The target is a putative beta-lactamase-inhibitor-like PepSY-like domain-containing protein from Flavobacteriales.

Target sequence: MKKIILGTGLFSLFAFTTVSCNNDDDTNTTQTVELNTLPTEGKNFVTTYFSGTEIARIEKHSPAKVDGTMYEVDFVNRDEVDFDQNGTWLKVEAEGNRPIPTGFILPSIVSYVKMNYPSLEIHQIERKYDGFELELTNDLDLIFNSTGEFIRIQP

Starting minibinder sequence: SNLSEEEKKELIKILKEILKDLMALIFDLEYLKVTSDGEMAEIYKEMQRNTVKILRETHKILIEVERQL

Modelled complex:
């Protein structure tokens, strides 16, 4: 049983437990973890782009999901960021019809959306092996290649 | 129903043309929204959202017909 205790005043006080006692041969686990458990790149991403909200929960998958997701960060505003084992973002999604921050998105992708869909915003982005998949605030999906060039609408 | 292989191929062609037209309509509705004001802009916004929904459903039908071929 493991507890994570944070100080009062400057830190929130939490106690966390892992129940993976005698199931070491069961390799598929999901744990709630603290921000300091994220790789440095993931921590920097959260503090840079999501400073306007608070973290509600972080889940760690051991091993990573098939798509490479090891960490899922849920924010109080119900936005979500998924990271791989290295802290590289894989998916960024806002609640409902809200836009996501765009500062981490290739500028050519942001510019394409502003030029071609000026009344819409980016609601979700997902990193793929060979590019990016976006969802706009009207649920339209767009495909970009790895260099940020528009490929097609995805129906 | 049990469509023939040739009927499925013709349906696939029609569905692809419908998808193309729906994508064009989504783009045209963007123009209408940004060049309109107030209540008309909100109407075009709702039409565009519904057109995206129809696009998704039409694409599901296309995928299913293609799986049967």
């Amino acid at each position: 049983m493991k507890k994570i205790i944070l100080g009062t005043g400057l830190f929130s006080l939490f106690a966390f437990t892992t129940v993976s006692c005698n199931n070491d041969d069961d390799t598929n686990t999901t744990q709630t973890v603290e921000l300091n458990t994220l790789p440095t790149e993931g921590k920097n991403f959260v503090t840079t782009y999501f400073s306007g909200t608070e973290i509600a929960r972080i889940e760690k998958h051991s091993p990573a999901k098939v798509d490479g997701t090891m960490y899922e960060v849920d924010f109080v505003n119900r936005d979500e960021v998924d990271f791989d084992q290295n802290g590289t973002w894989l998916k960024v999604e806002a609640e409902g019809n809200r836009p996501i921050p765009t500062g981490f998105i290739l500028p050519s992708i942001v510019s394409y959306v502003k030029m071609n869909y000026p009344s819409l915003e980016i609601h979700q982005i997902e990193r793929k092996y060979d590019g990016f998949e976006l969802e706009l605030t009207n649920d339209l999906d767009l495909i970009f290649n790895s260099t940020g060039e528009f490929i097609r609408i995805q129906p | 129903s049990n469509l023939s292989e040739e009927e499925k191929k013709e349906l696939i062609k029609i569905l692809k043309e419908i998808l193309k037209d729906l994508m064009a309509l989504i783009f045209d509705l963007e123009y209408l929204k940004v060049t309109s004001d107030g209540e008309m802009a909100e109407i075009y916004k709702e039409m565009q959202r519904n057109t995206v929904k129809i696009l998704r459903e039409t694409h599901k039908i296309l995928i299913e017909v293609e799986r049967q071929l």

All structures and binding outcomes here are computed predictions, with no experimental measurements behind them.

## Mutant 1: His59 to Lys

The starting design is the first parent. His59, on its second helix, rests against target Pro155 and hydrogen-bonds to that residue's backbone. Of the two, the parent and the Lys59 mutant, the better predicted binder is the parent, which stays. The mutant cannot be placed reliably on the target. A flexible lysine may fit against proline less well than a flat ring does.

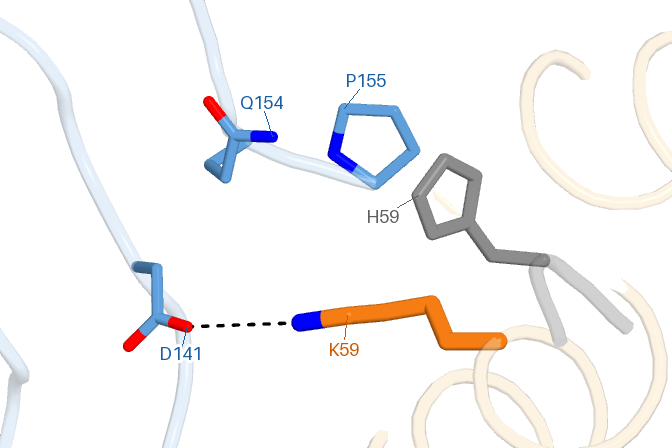
His59 to Lys, with the old side chain gray, the new one orange, and target Asp141, Gln154 and Pro155 blue. Only one of the repeated predictions is pictured each time, with dashes for its possible hydrogen bonds; only those that persist from model to model count as bonds in the text.

## Mutant 2: Glu30 to Ser, Arg56 to Lys

Glu30, on the binder's first helix, lies against target Tyr117, Pro118 and Ser119, hydrogen-bonding to the serine's backbone and side chain. Arg56, on the second, touches target Asp139, hydrogen-bonds to its backbone and forms a salt bridge with Asp141. The consequence of this pair is that predicted binding worsens, and neither is kept. The new contacts are uncertain, though serine is probably too short to reach glutamate's partners.

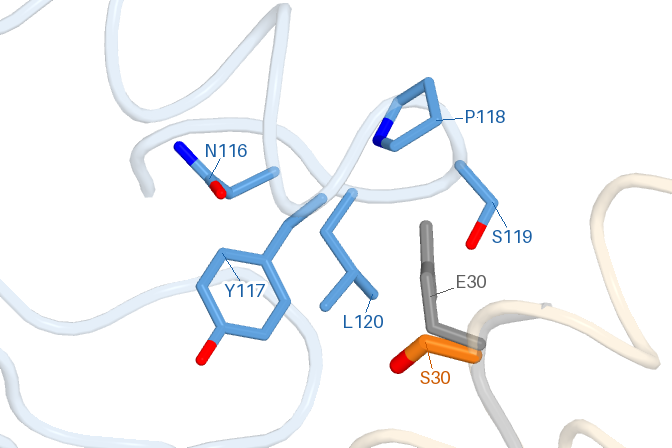
Glu30 to Ser, overlaid on the parent's pose, beside target Tyr117, Pro118 and Ser119.

## Mutant 3: Gln48 to Phe

Gln48, on the binder's second helix, hydrogen-bonds to target Asn138. Carrying phenylalanine here, the binder is impaired in predicted binding relative to the parent, which is retained. No dependable bound structure emerges. Phenylalanine lacks the amide that pairs with asparagine, a likely reason for the loss.

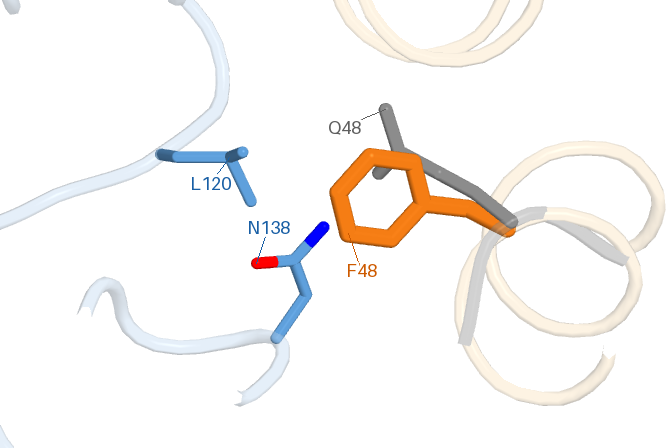
Gln48 to Phe, overlaid on the parent's pose, near target Leu120 and Asn138.

## Mutant 4: Arg56 to Lys

Binder Arg56, the partner of target Asp139 and Asp141, is now replaced alone. Lysine at this position is predicted to favor binding, and the mutant becomes the parent.

Lys56 still touches Asp139 and hydrogen-bonds to its backbone. The salt bridge to Asp141 disappears, as does one between binder Arg49 and target Asp139, so the contacts do not explain the gain. The result does point to Ser30 as the harmful replacement in mutant 2.

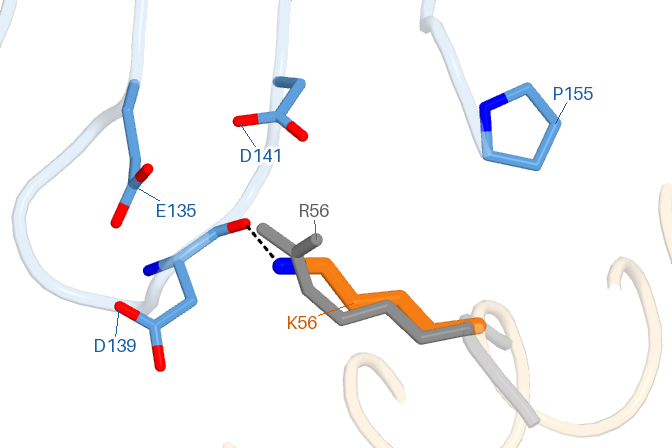
Arg56 to Lys, with target Glu135, Asp139, Asp141 and Pro155.

## Mutant 5: Val52 to Ile, His59 to Val

On the binder's second helix, Val52 sits against target Asp139 and Leu140, while His59 touches and hydrogen-bonds to target Pro155. On this prediction, the replacements would make binding far weaker, and both are dropped. The mutant's placement is unresolved. Isoleucine may crowd a site sized for valine, or the loss of the histidine ring may be costly; the effects cannot be separated.

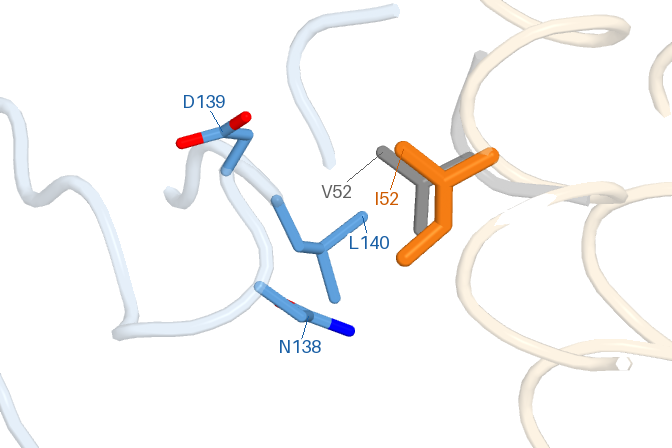
Val52 to Ile, overlaid on the parent's pose, by target Asn138, Asp139 and Leu140.

## Mutant 6: Leu19 to Gln, Arg49 to Ile

Leu19, on the binder's first helix, only grazes target Pro155, and Arg49, on the second, has no steady partner in this parent. Between parent and mutant, the better predicted binder is the mutant, and both replacements carry forward.

Gln19 settles against Pro155 and Ile49 brushes target Asn138, while binder His59 loses its hydrogen bond to Pro155. Closer packing at position 19 could help, as could removing an unpaired charge at 49, but neither can be credited alone.

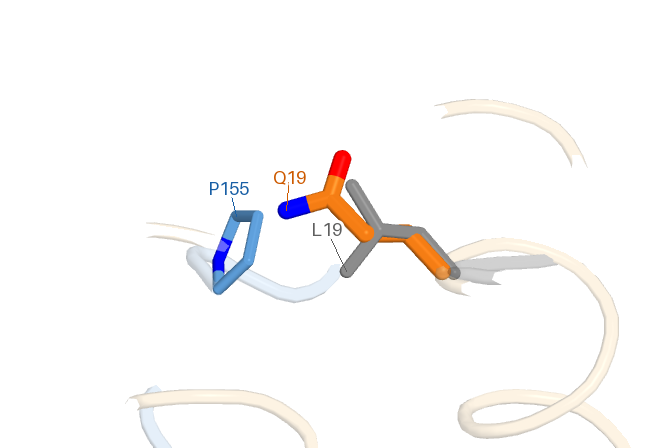
Leu19 to Gln beside target Pro155.

## Mutant 7: Gln48 to Phe

In the new parent, binder Gln48 still hydrogen-bonds to target Asn138. The consequence of phenylalanine in this setting is that predicted binding worsens greatly, so glutamine stays. Again the complex cannot be modelled with confidence. A loss in two different parents strengthens the inference that the polar contact matters.

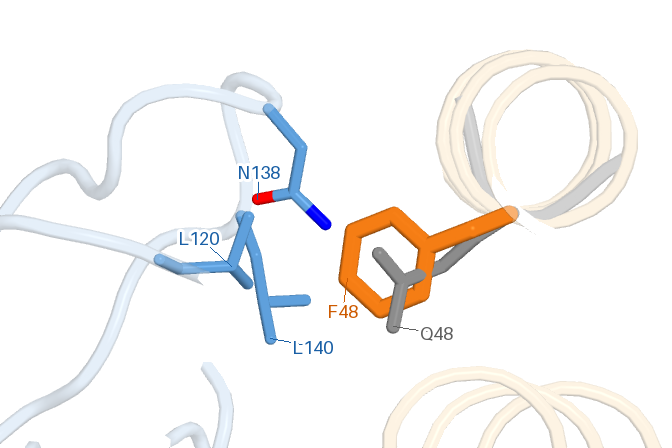
Gln48 to Phe, overlaid on the parent's pose, with target Leu120, Asn138 and Leu140.

## Mutant 8: Val34 to Ile

Val34, on the binder's first helix, touches target Ser119. Carrying isoleucine, the binder is about unchanged in predicted binding, and the parent stays. Ile34 leans on neighboring Pro118 instead, suggesting that this part of the target loop accommodates an extra methyl group without rewarding it.

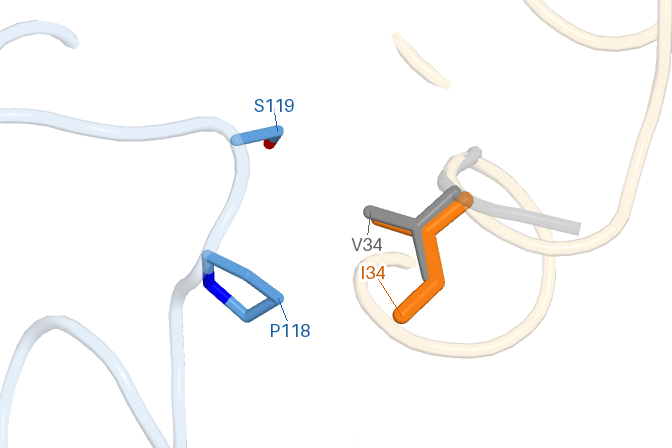
Val34 to Ile, with target Pro118 and Ser119.

## Mutant 9: Phe27 to Ile, His59 to Tyr

Phe27, on the binder's first helix, contacts target Asn116 and Tyr117, and binder His59 rests on target Pro155. Together the replacements have a roughly neutral influence on predicted binding and are not adopted. Ile27 only skims Tyr117, while Tyr59 maintains the proline contact. One flat ring may substitute for another at 59, although opposing effects could also be cancelling.

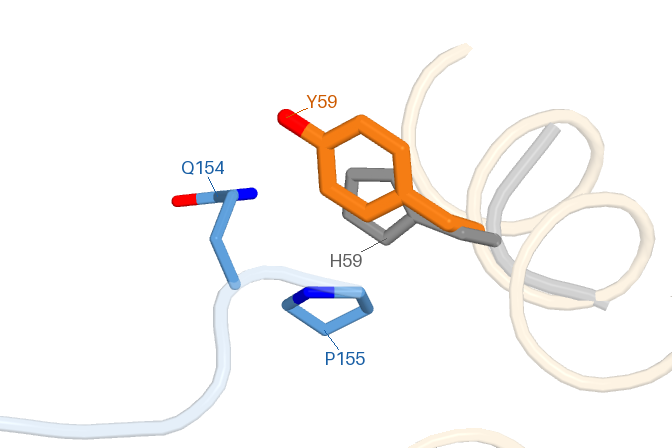
His59 to Tyr, with target Gln154 and Pro155.

## Mutant 10: Lys33 to Trp

Lys33, on the binder's first helix, touches and hydrogen-bonds to target Ser119. On this prediction, tryptophan would make binding weaker, so the parent stands. Trp33 contacts Ser119 and reaches target Leu120, without the hydrogen bond. The added contact brings no net benefit, perhaps because the bulky indole fits awkwardly beside the loop.

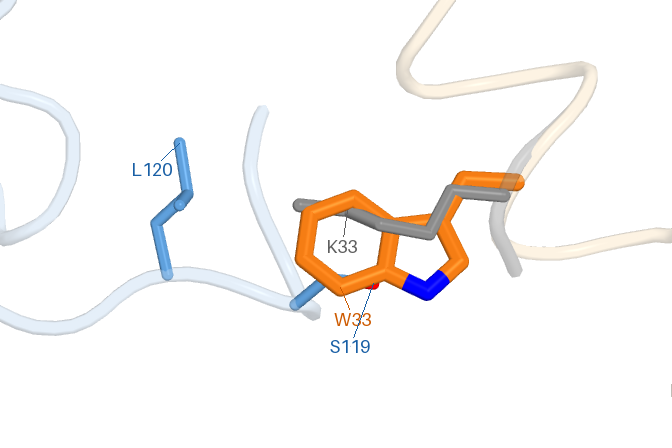
Lys33 to Trp, with target Ser119 and Leu120.

## Mutant 11: Glu30 to Ser, His59 to Met

Binder Glu30 lies along the target loop and hydrogen-bonds to Ser119; binder His59 contacts target Pro155. Of parent and mutant, the better predicted binder is by far the parent, which is kept. The mutant has no trustworthy bound arrangement. Ser30 is again a suspect, given its short reach and lack of charge, but Met59 may contribute.

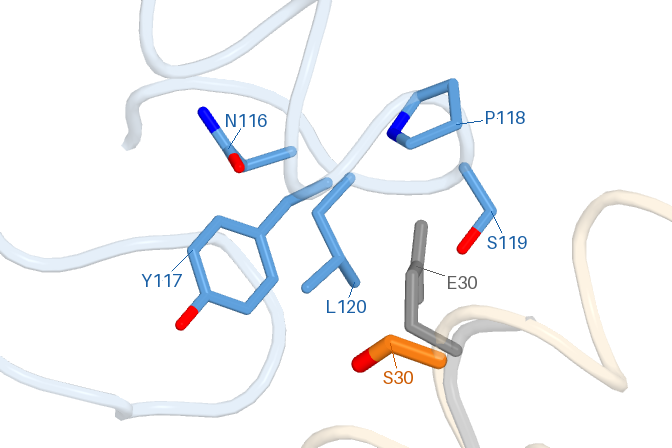
Glu30 to Ser, overlaid on the parent's pose, along target Asn116 through Leu120.

## Mutant 12: Lys33 to Ile

Binder Lys33, which touches and hydrogen-bonds to target Ser119, now becomes a compact hydrophobic residue. The consequence is that predicted binding improves, and this mutant becomes the parent.

Ile33 makes only glancing contact with Ser119, so the contacts do not account for the gain. Both isoleucine and tryptophan give up the hydrogen bond, with opposite outcomes, which suggests that size or shape matters more here than that bond.

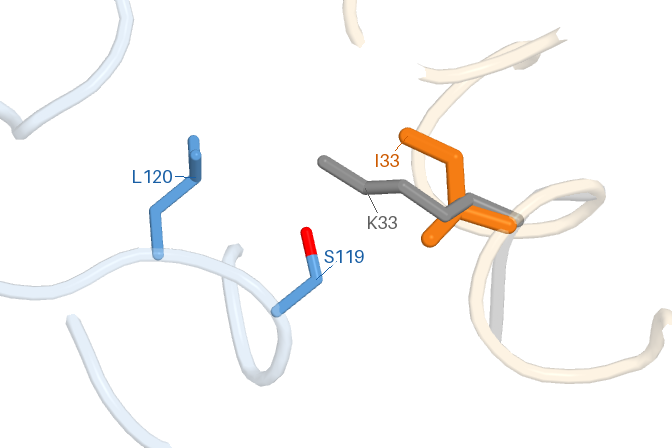
Lys33 to Ile, with target Ser119 and Leu120.

## Mutant 13: Glu30 to Trp

Binder Glu30 still spans target Tyr117, Pro118 and Ser119, hydrogen-bonding to the last. Carrying tryptophan, the binder is severely impaired in predicted binding, and the parent is retained. The new contacts cannot be assigned. An indole cannot accept hydrogen bonds as a carboxylate does, and together with the serine mutants this suggests a need for both glutamate's reach and its chemistry.

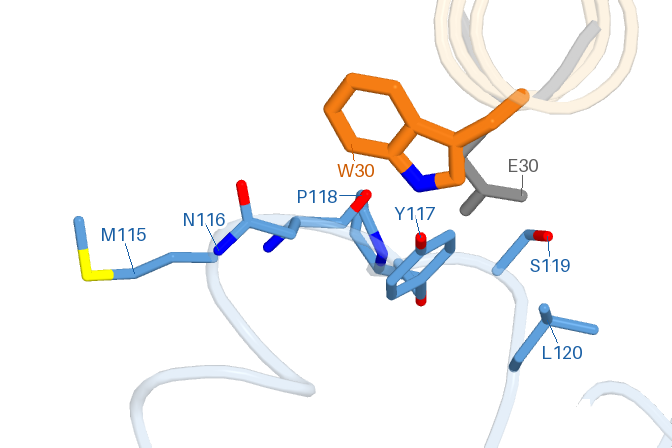
Glu30 to Trp, overlaid on the parent's pose, along target Met115 through Leu120.

## Mutant 14: Met23 to Asn, Val52 to Asn

Met23, on the binder's first helix, lies against target Ile153 and Pro155; binder Val52 meets target Asp139 and Leu140. Asparagine at both positions strongly disfavors predicted binding, and the pair is discarded. The binding geometry is uncertain. Polar amides are costly to bury against leucine and isoleucine, a plausible cause at either position.

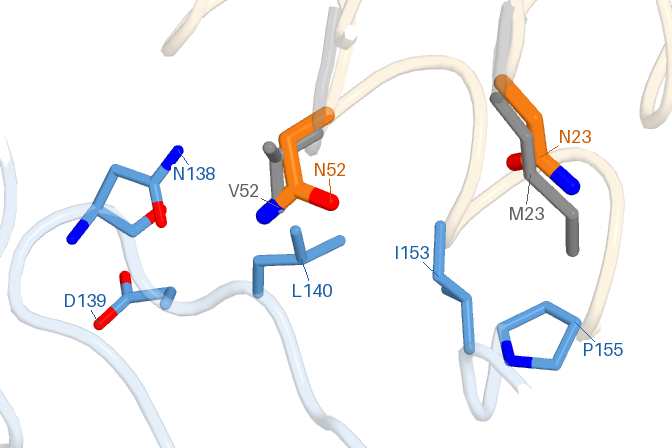
Val52 to Asn and Met23 to Asn, overlaid on the parent's pose, with target Asp139, Leu140, Ile153 and Pro155.

## Mutant 15: Val34 to Met, Gln48 to Leu

In this parent, binder Val34 touches target Pro118, and binder Gln48 hydrogen-bonds to target Asn138. On this prediction, the replacements would make binding far weaker, and neither is kept. No reliable placement is found. Leucine, like phenylalanine, cannot supply the hydrogen bond, which makes position 48 the likelier cause, though Met34 is untested alone.

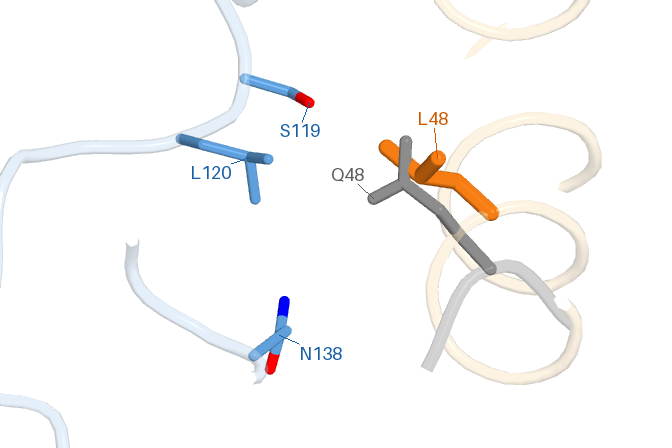
Gln48 to Leu, with target Ser119, Leu120 and Asn138.

## Mutant 16: Met23 to Val

Binder Met23 reaches both Ile153 and Pro155 on the target. Of the parent and the Val23 mutant, neither is clearly the better predicted binder, so methionine stays. Val23 retains only the Ile153 contact, and binder Phe27 loses touch with target Asn116. Hydrophobic contact with Ile153 may be enough at this position.

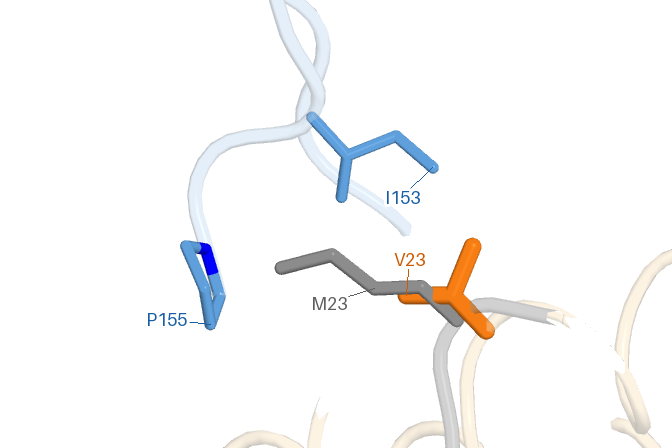
Met23 to Val, with target Ile153 and Pro155.

## Mutant 17: Phe27 to Met

Binder Phe27 rests against target Asn116 in the parent. With methionine in its place, predicted binding holds about level, and the parent stays. Met27 contacts target Tyr117 instead, apparently an even trade, so an aromatic ring seems dispensable here.

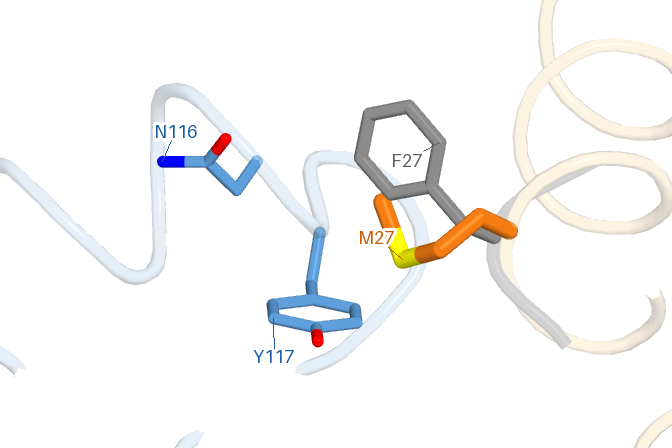
Phe27 to Met, with target Asn116 and Tyr117.

## Mutant 18: Ile49 to Gln, Val52 to Ile

Binder Ile49 now sits against target Asn138, and binder Val52 against target Asp139 and Leu140. Carrying both replacements, the binder is greatly impaired in predicted binding, and the parent is kept.

Gln49 scarcely reaches Asn138, while Ile52 keeps Leu140 but trades Asp139 for Asn138. The larger residue at 52 may disturb the helix's fit against this strand, consistent with mutant 5, but weaker packing at 49 could also be responsible.

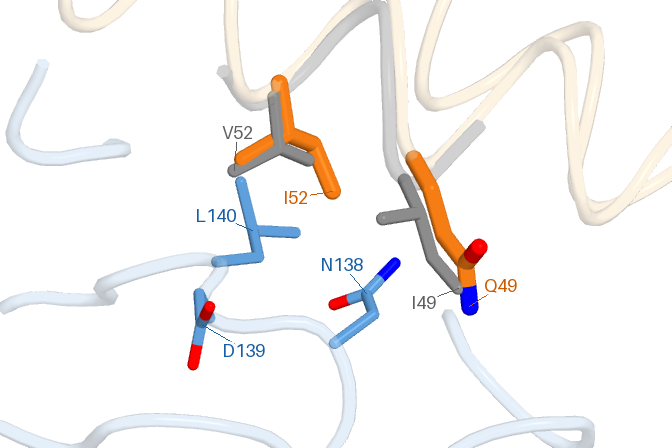
Val52 to Ile and Ile49 to Gln, with target Asn138, Asp139 and Leu140.

## What the predictions favor

The best design in the series is mutant 12, which carries Leu19 to Gln, Lys33 to Ile, Arg49 to Ile and Arg56 to Lys. It is predicted to bind far better than the start, with a confidently modelled interface.

Final sequence: SNLSEEEKKELIKILKEIQKDLMALIFDLEYLIVTSDGEMAEIYKEMQINTVKILKETHKILIEVERQL

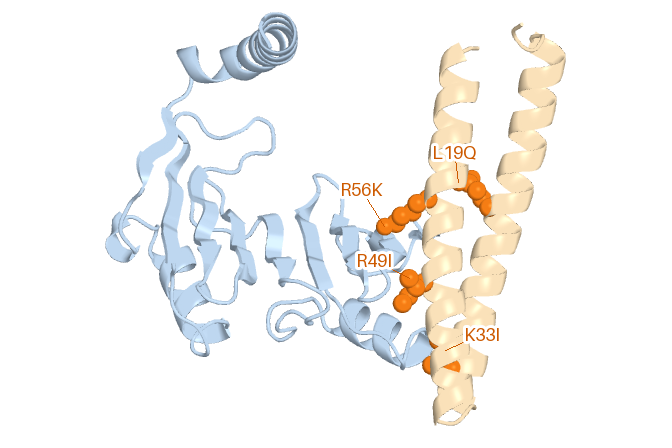
The final complex, with the target pale blue, the binder pale orange, and side chains that differ from the start as orange spheres.

The predictions favor a binder with well-placed hydrogen bonds: Glu30 to target Ser119, Gln48 to target Asn138, and lysine rather than arginine at 56 to the backbone of target Asp139. Nonpolar contacts accompany them, with binder Ile26 and Val52 on target Leu140, and methionine or valine at 23 on target Ile153. Binder Gln19, Leu55 and His59 gather around target Pro155. Ile26 and Leu55 are never varied, and Gln19 and Ile49 are favored as a pair.

Position 33 does best with compact isoleucine. Position 27 accepts methionine, 34 accepts isoleucine, and 59 appears to prefer a ring. Every mutant that replaces Val52 fares far worse, although always alongside another replacement, so valine is the safer choice.

The predictions argue against replacing Glu30, placing hydrophobic residues at 48, making both 23 and 52 polar, and using tryptophan at 33 or lysine at 59. Preserving the salt bridges to target Asp139 and Asp141 appears unnecessary.